User: A tryptophan near the start of the target chain stands out in this site. The target is an XRE family transcriptional regulator from Enterobacteriaceae, and the design is a 94-residue minibinder.

Target: MTGWELRIWRKSMLWSREKAAREFGVTQRTWHAWENAVQVDVTVWRTTQALSVRDLLPHMQGMRKADIIRRLENELGETAEDV

Starting binder: SLLKELKDRYFSSGASPELAIEFIRTVAQEWKEDLADYQKKFYKSEAPEKVREGSREVVKFLFRRFGISQKPEVVEEATKIMQDVIMAELKALQ

Co-folded model of the target and the binder:
Amino acid sequence: MTGWELRIWRKSMLWSREKAAREFGVTQRTWHAWENAVQVDVTVWRTTQALSVRDLLPHMQGMRKADIIRRLENELGETAEDV
Amino acid sequence: SLLKELKDRYFSSGASPELAIEFIRTVAQEWKEDLADYQKKFYKSEAPEKVREGSREVVKFLFRRFGISQKPEVVEEATKIMQDVIMAELKALQ
Repeated sequence: MTGWELRIWRKSMLWSREKAAREFGVTQRTWHAWENAVQVDVTVWRTTQALSVRDLLPHMQGMRKADIIRRLENELGETAEDV
Repeated sequence: SLLKELKDRYFSSGASPELAIEFIRTVAQEWKEDLADYQKKFYKSEAPEKVREGSREVVKFLFRRFGISQKPEVVEEATKIMQDVIMAELKALQ
């Protein structure tokens, strides 16, 4: 995951940099540095995947089981090739 | 905001091509300054082909992030929309 992809991910969560820093337990200075880095640590990337699943949770109750599984595979699956 | 509303619809109902295009149009307008700034700093080119390349990467990322089915023609239409918004923003910064 690049710093640019992290920024796009944060914006897709509808989060400010301040909110993102709080969620990850870091300072805004640290978060700013991550978004401007060539690559972020794999633990940052895995945390974004977990938070993406959490972002989906409120909508799962109205989804069919097969659709829930498909969305979880999409978020957590083997598509993260550049780690 | 409109982006939040569209995001909620995507998680709830899945994506039509029309909804996917509307989503990308909204994102492009709301993020245009960041998208144009990245284009200048990373691709270091305002050439239409380079702007299109950057736009396609963002569109593909967002479609994957929201579980949107990505027919090639839908991806290219969405990419063109984002390209046009970024090109207009880059011109406005001159």

How do they meet?

Reply: That tryptophan, W4, and the nearby target residue I8 lie against binder helices 2 and 3, while helix 1 reaches target L14, D55 and H59. All structures and outcomes here are computed, and none has been checked by experiment. Each trial makes one swap in the baseline, the best binder so far.

User: Binder V58, in helix 3, rests against target W4. What does V58→Y do?

Reply: It is predicted to be harmful. Tyrosine still meets W4 but finds no new partner, so its bulk may be a burden.

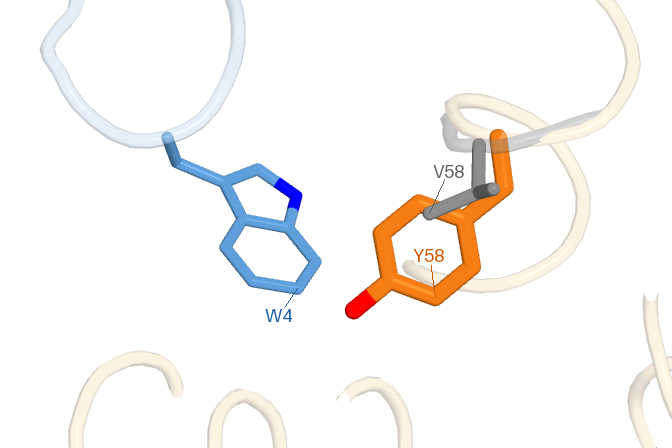
V58→Y beside target W4, with the old side chain gray, the new one orange and target residues blue. Each close-up shows one of several predicted models, with close polar atoms joined by dashes; some don't hold up in repeat predictions, and the text doesn't count them.

User: And L62→F, where the helix 3 leucine touches target I8?

Reply: This is a poorer predicted binder. Phenylalanine contacts target I8 and S12, while binder W31 loses both. The ring probably crowds its neighbor aside.

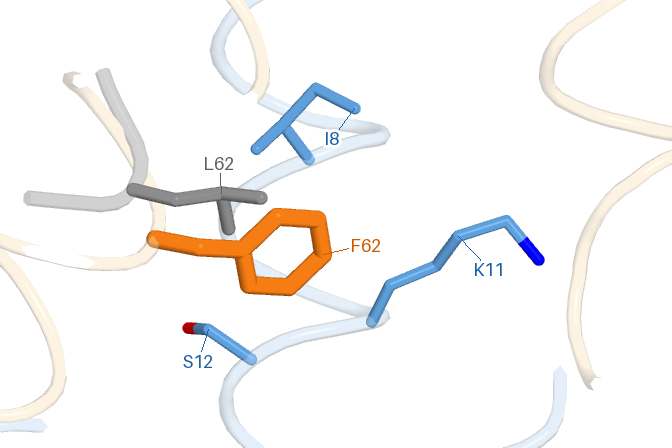
L62→F with target I8, K11 and S12.

User: Binder R65, in helix 3, hydrogen-bonds to target S12 and S52 and forms a salt bridge with D55. What about R65→E?

Reply: The swap is predicted to be deleterious. Glutamate hydrogen-bonds to target W9 and S52, but gives up the salt bridge and sits near target E75. This acidic neighborhood seems to prefer a positive charge.

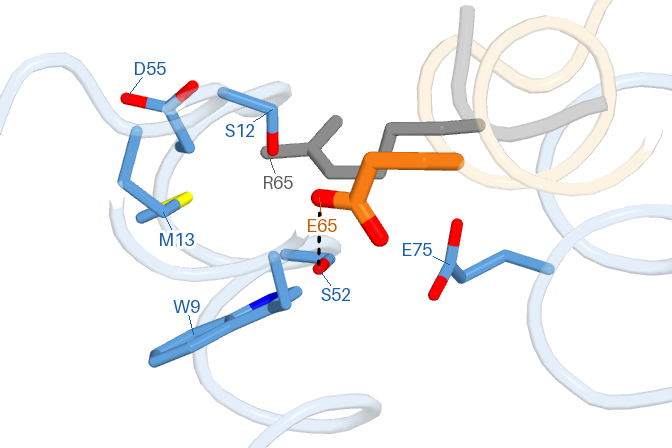
R65→E among target W9, S12, S52, D55 and E75.

User: In helix 1, F11 lies against target D55, L56, H59 and R71. How does F11→L fare?

Reply: It is predicted to be helpful and becomes the baseline. Leucine keeps L56 and H59 and makes a backbone hydrogen bond to R71, which binder I68 now touches too. A nonaromatic side chain may fit this patch more easily than a rigid ring.

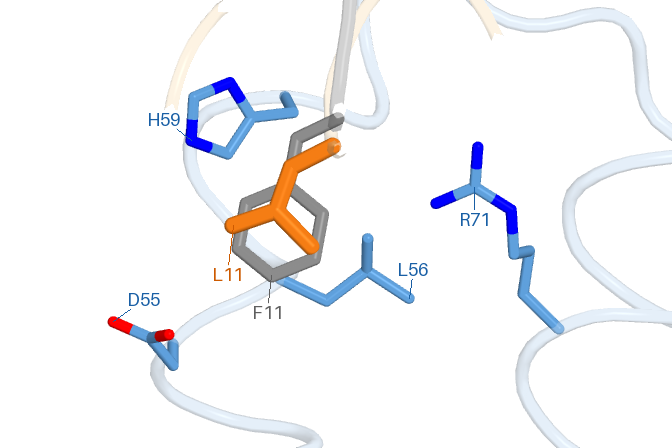
F11→L with target D55, L56, H59 and R71.

User: What of F66→V, where the helix 3 ring contacts target S12?

Reply: That is predicted to be damaging. Valine only grazes target S12 and R71, and binder R65 no longer rests against target S52. Valine is probably too short to fill the space.

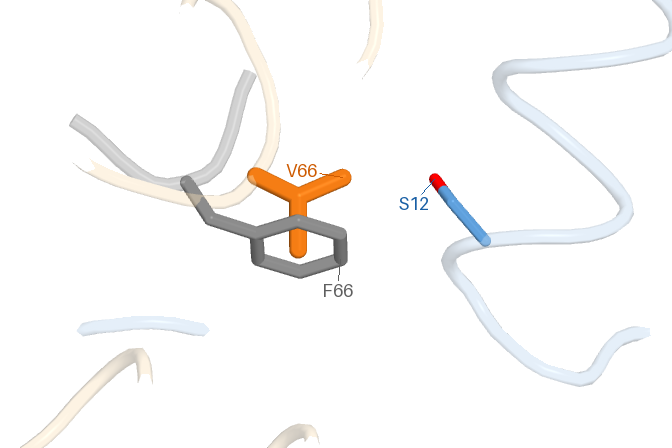
F66→V beside target S12.

User: K7 in helix 1 hydrogen-bonds to the target's S12 backbone, touches L14 and pairs with D55. What happens with K7→Y?

Reply: The result is a poorer predicted binder. Tyrosine offers only a hydrogen bond to D55. Target R71 gains a bond to the backbone of binder F66 but loses binder I68. Lysine's charge and flexible stem seem hard to replace.

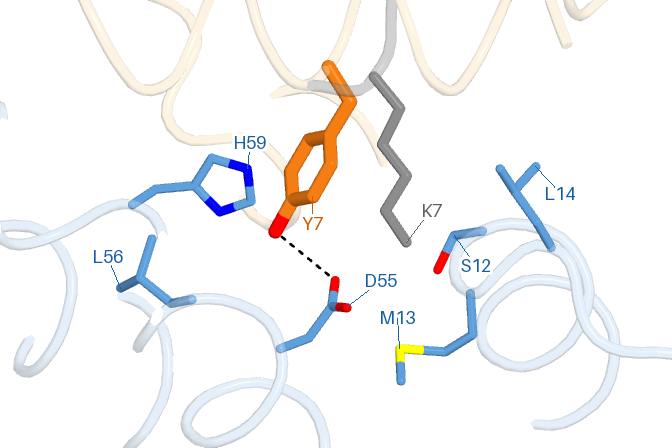
K7→Y with target S12, M13, L14 and D55.

User: With L11 in place, binder L62 still touches target I8. How does L62→F do in this setting?

Reply: It is predicted to be very harmful. Phenylalanine again contacts target I8 and S12 at the expense of binder W31, and now binder K7 also loses its bond to the target's S12 backbone. The apparent crowding may extend to helix 1.

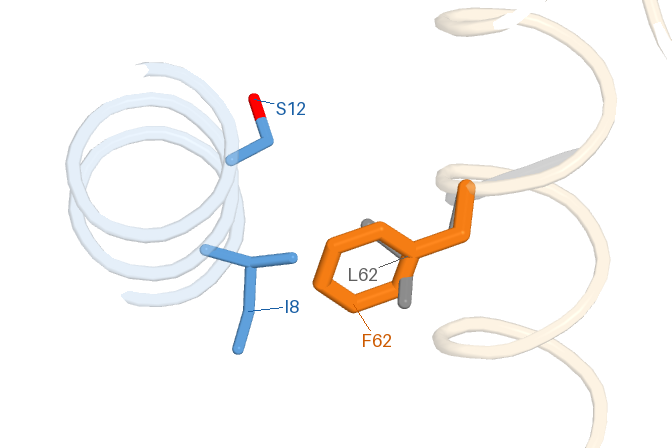
L62→F in the L11 binder, with target I8 and S12.

User: And L62→M, at that same contact with target I8?

Reply: Methionine is predicted to be deleterious. It trades I8 for target S12, while binder V58 leaves target W4 and binder I68 leaves target R71. Both replacements reach toward S12 and cost other contacts, suggesting that leucine's shorter shape fits best.

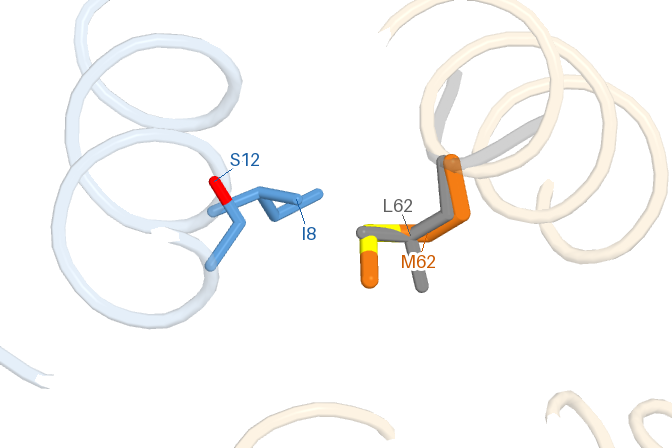
L62→M with target I8 and S12.

User: Y38, in helix 2, leans on target W4. What does Y38→I do?

Reply: It gives a far better predicted binder and is carried forward. Isoleucine contacts target W4, R7 and I8, and binder D34 and D37 both form salt bridges with R7. Binder L35 loses W4, and binder I68 loses target R71. The compact, branched side chain plausibly lets helix 2 settle where its acidic residues can reach the arginine.

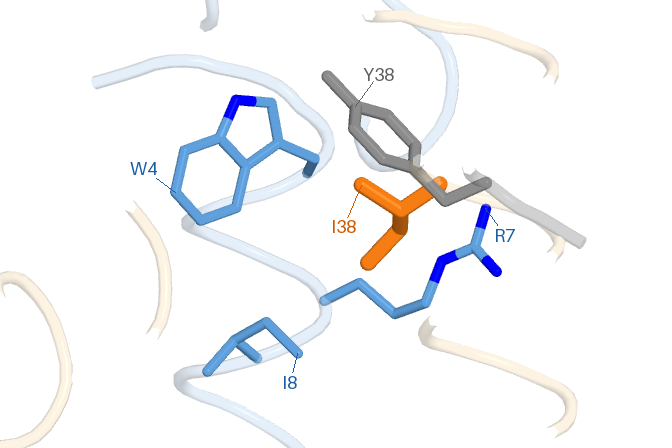
Y38→I with target W4, R7 and I8.

User: Y10 in helix 1 only brushes target R71. What about Y10→L?

Reply: This swap is predicted to be beneficial and joins the baseline. Leucine also just skims R71, but binder L11 now reaches target D55. The effect may be indirect, since position 10's own contacts do not explain it.

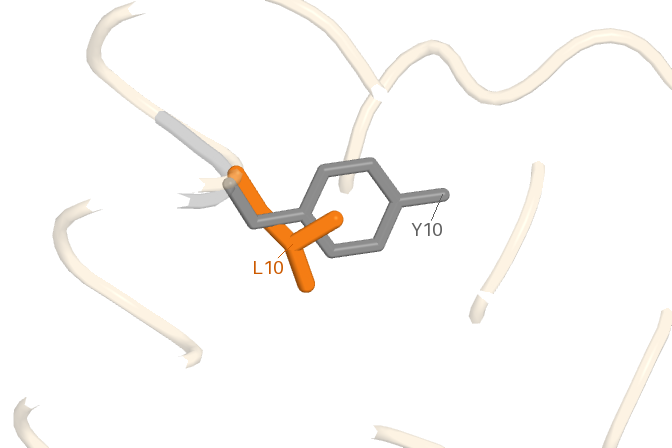
Y10→L, with no target residue near enough to draw.

User: Binder L11 now sits against target D55, L56 and H59. How does L11→M compare?

Reply: It is predicted to be neutral, so leucine stays. Methionine keeps the same partners, consistent with a patch that suits nonaromatic, hydrophobic side chains.

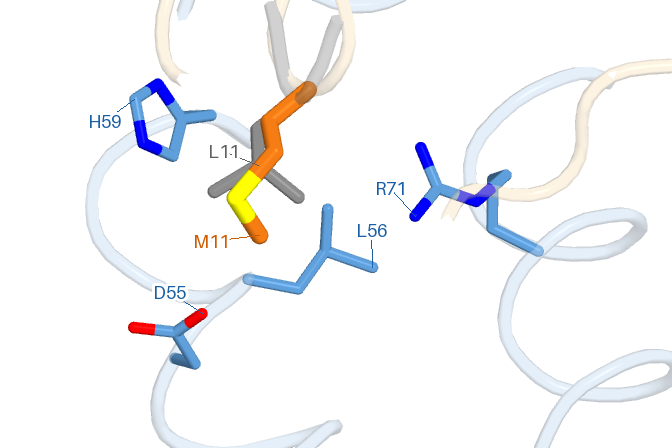
L11→M with target D55, L56, H59 and R71.

User: R64 in helix 3 meets target N74 through hydrogen bonds involving each residue's backbone. And R64→K?

Reply: Lysine is predicted to be tolerated, leaving the baseline unchanged. It keeps the bond from its own backbone, loses the one to N74's backbone and forms a salt bridge with target E78. The exchange may roughly balance.

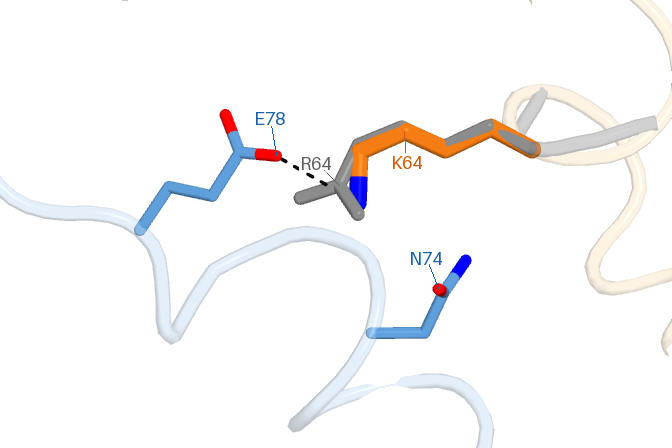
R64→K with target N74 and E78.

User: T26 in helix 2 has no lasting contact with the target. What comes of T26→V?

Reply: It is predicted to be harmless, with no gain, and threonine stays. Valine does not engage the target either, which probably explains the indifference.

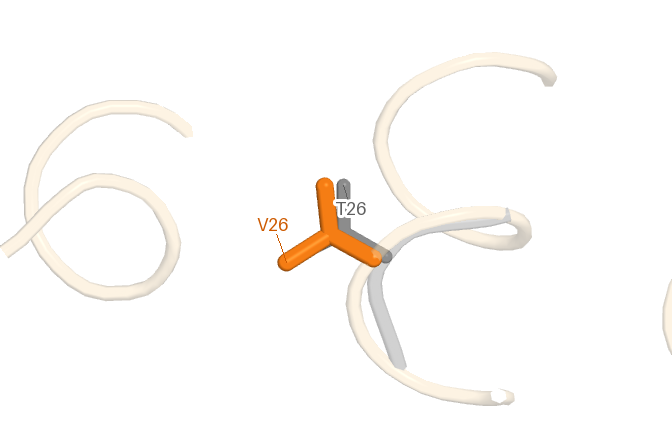
T26→V, with no target residue close enough to show.

User: L35, also in helix 2, grazes target I8. What does the L35→P trial show?

Reply: Proline is predicted to be severely damaging. It holds no stable contact itself. Binder K7 loses its bond to target S12, binder W31 shifts from that serine toward target W4, and binder D34 stops resting against target R7, although binder D37 gains contacts with target R7 and K11. Proline lacks the amide hydrogen that a helix needs, so it likely distorts this stretch.

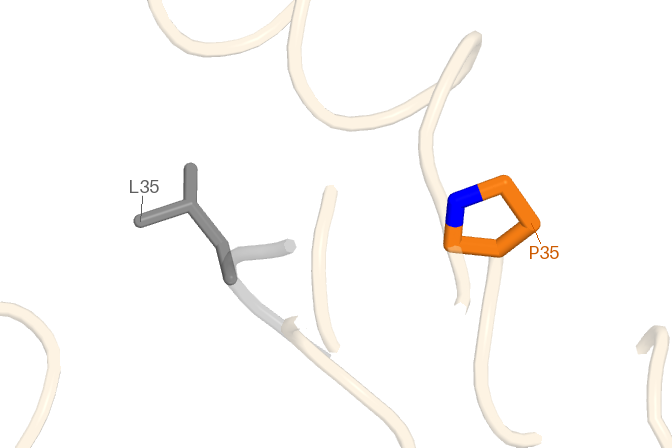
L35→P, with the old binder overlaid on the new pose and no target residue drawn.

User: E57 in helix 3 lies alongside target W4. What about E57→R?

Reply: The charge reversal is predicted to be neutral and is not kept. Arginine also meets W4, though binder F61 loses it. The contact may rely on the side chain's carbon stem more than its charge.

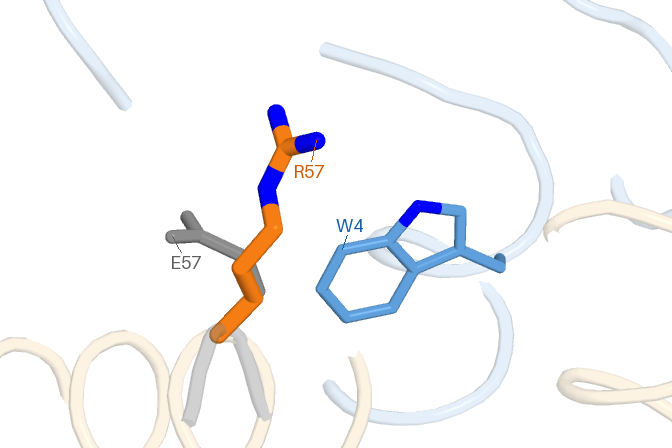
E57→R beside target W4.

User: D37 in helix 2 has a salt bridge with target R7. How does D37→L fare?

Reply: It is predicted to be tolerated, and aspartate remains. Leucine finds no regular partner, binder I38 loses R7, and binder K7 loses its bond to target S12. However, binder K41 is no longer close to R7, and easing that repulsion may offset the losses.

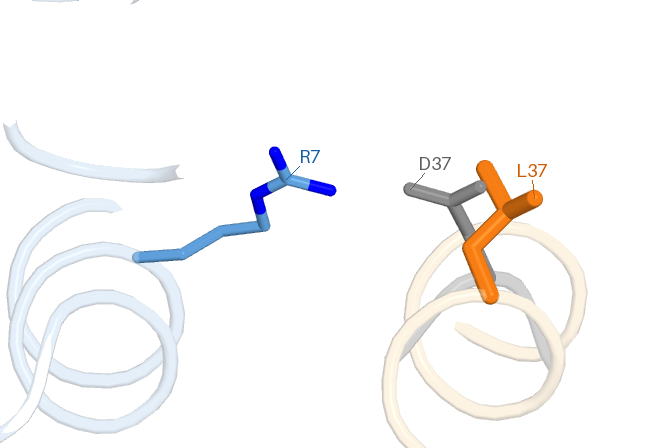
D37→L beside target R7.

User: Y43 in helix 2 makes only glancing contact with target W4. And Y43→F?

Reply: This is neither a better nor a poorer predicted binder, so the baseline holds. Phenylalanine settles against W4, and binder K41 is no longer near target R7, but these changes appear too small to matter.

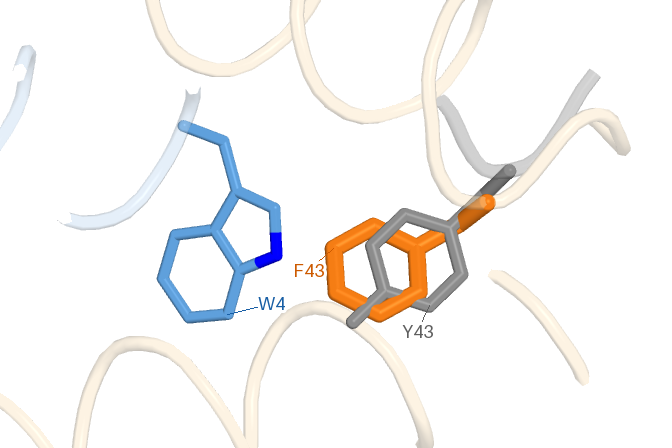
Y43→F beside target W4.

User: Which design comes out best overall?

Reply: The one carrying F11→L, Y38→I and Y10→L, a far better predicted binder than the start.

Its sequence: SLLKELKDRLLSSGASPELAIEFIRTVAQEWKEDLADIQKKFYKSEAPEKVREGSREVVKFLFRRFGISQKPEVVEEATKIMQDVIMAELKALQ

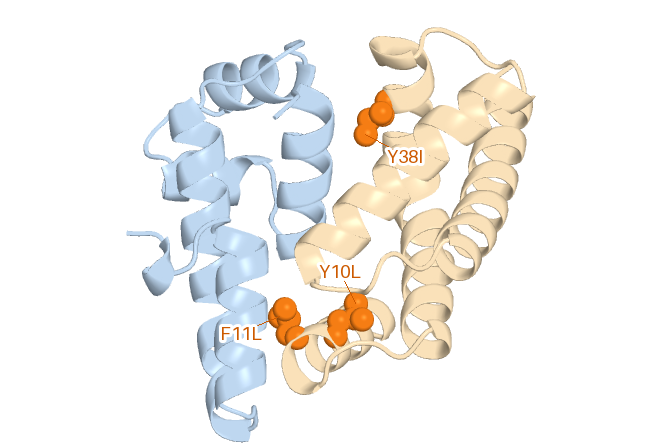
The final complex, with the target pale blue, the binder pale orange and the side chains that differ from the start as orange spheres.

User: What does this target want from a binder?

Reply: The predictions favor closely fitted hydrophobic side chains around target W4 and I8: isoleucine at binder position 38, valine at 58 and leucine at 62, alongside the rings of binder W31, F42 and F61. They prefer phenylalanine to valine at 66, against target S12, and leucine or methionine at 11, against target L56 and H59. Leucine is also favored at 10, perhaps indirectly.

For charge, they favor binder K7 and R65 beside target D55. Binder D34 pairs with target R7 and K11, though no swap tests it, while binder positions 26, 37, 43, 57 and 64 tolerate the swaps tried. The predictions argue against aromatic rings at 7, 11, 38, 58 and 62, methionine at 62, an acid at 65 and proline at 35, within helix 2.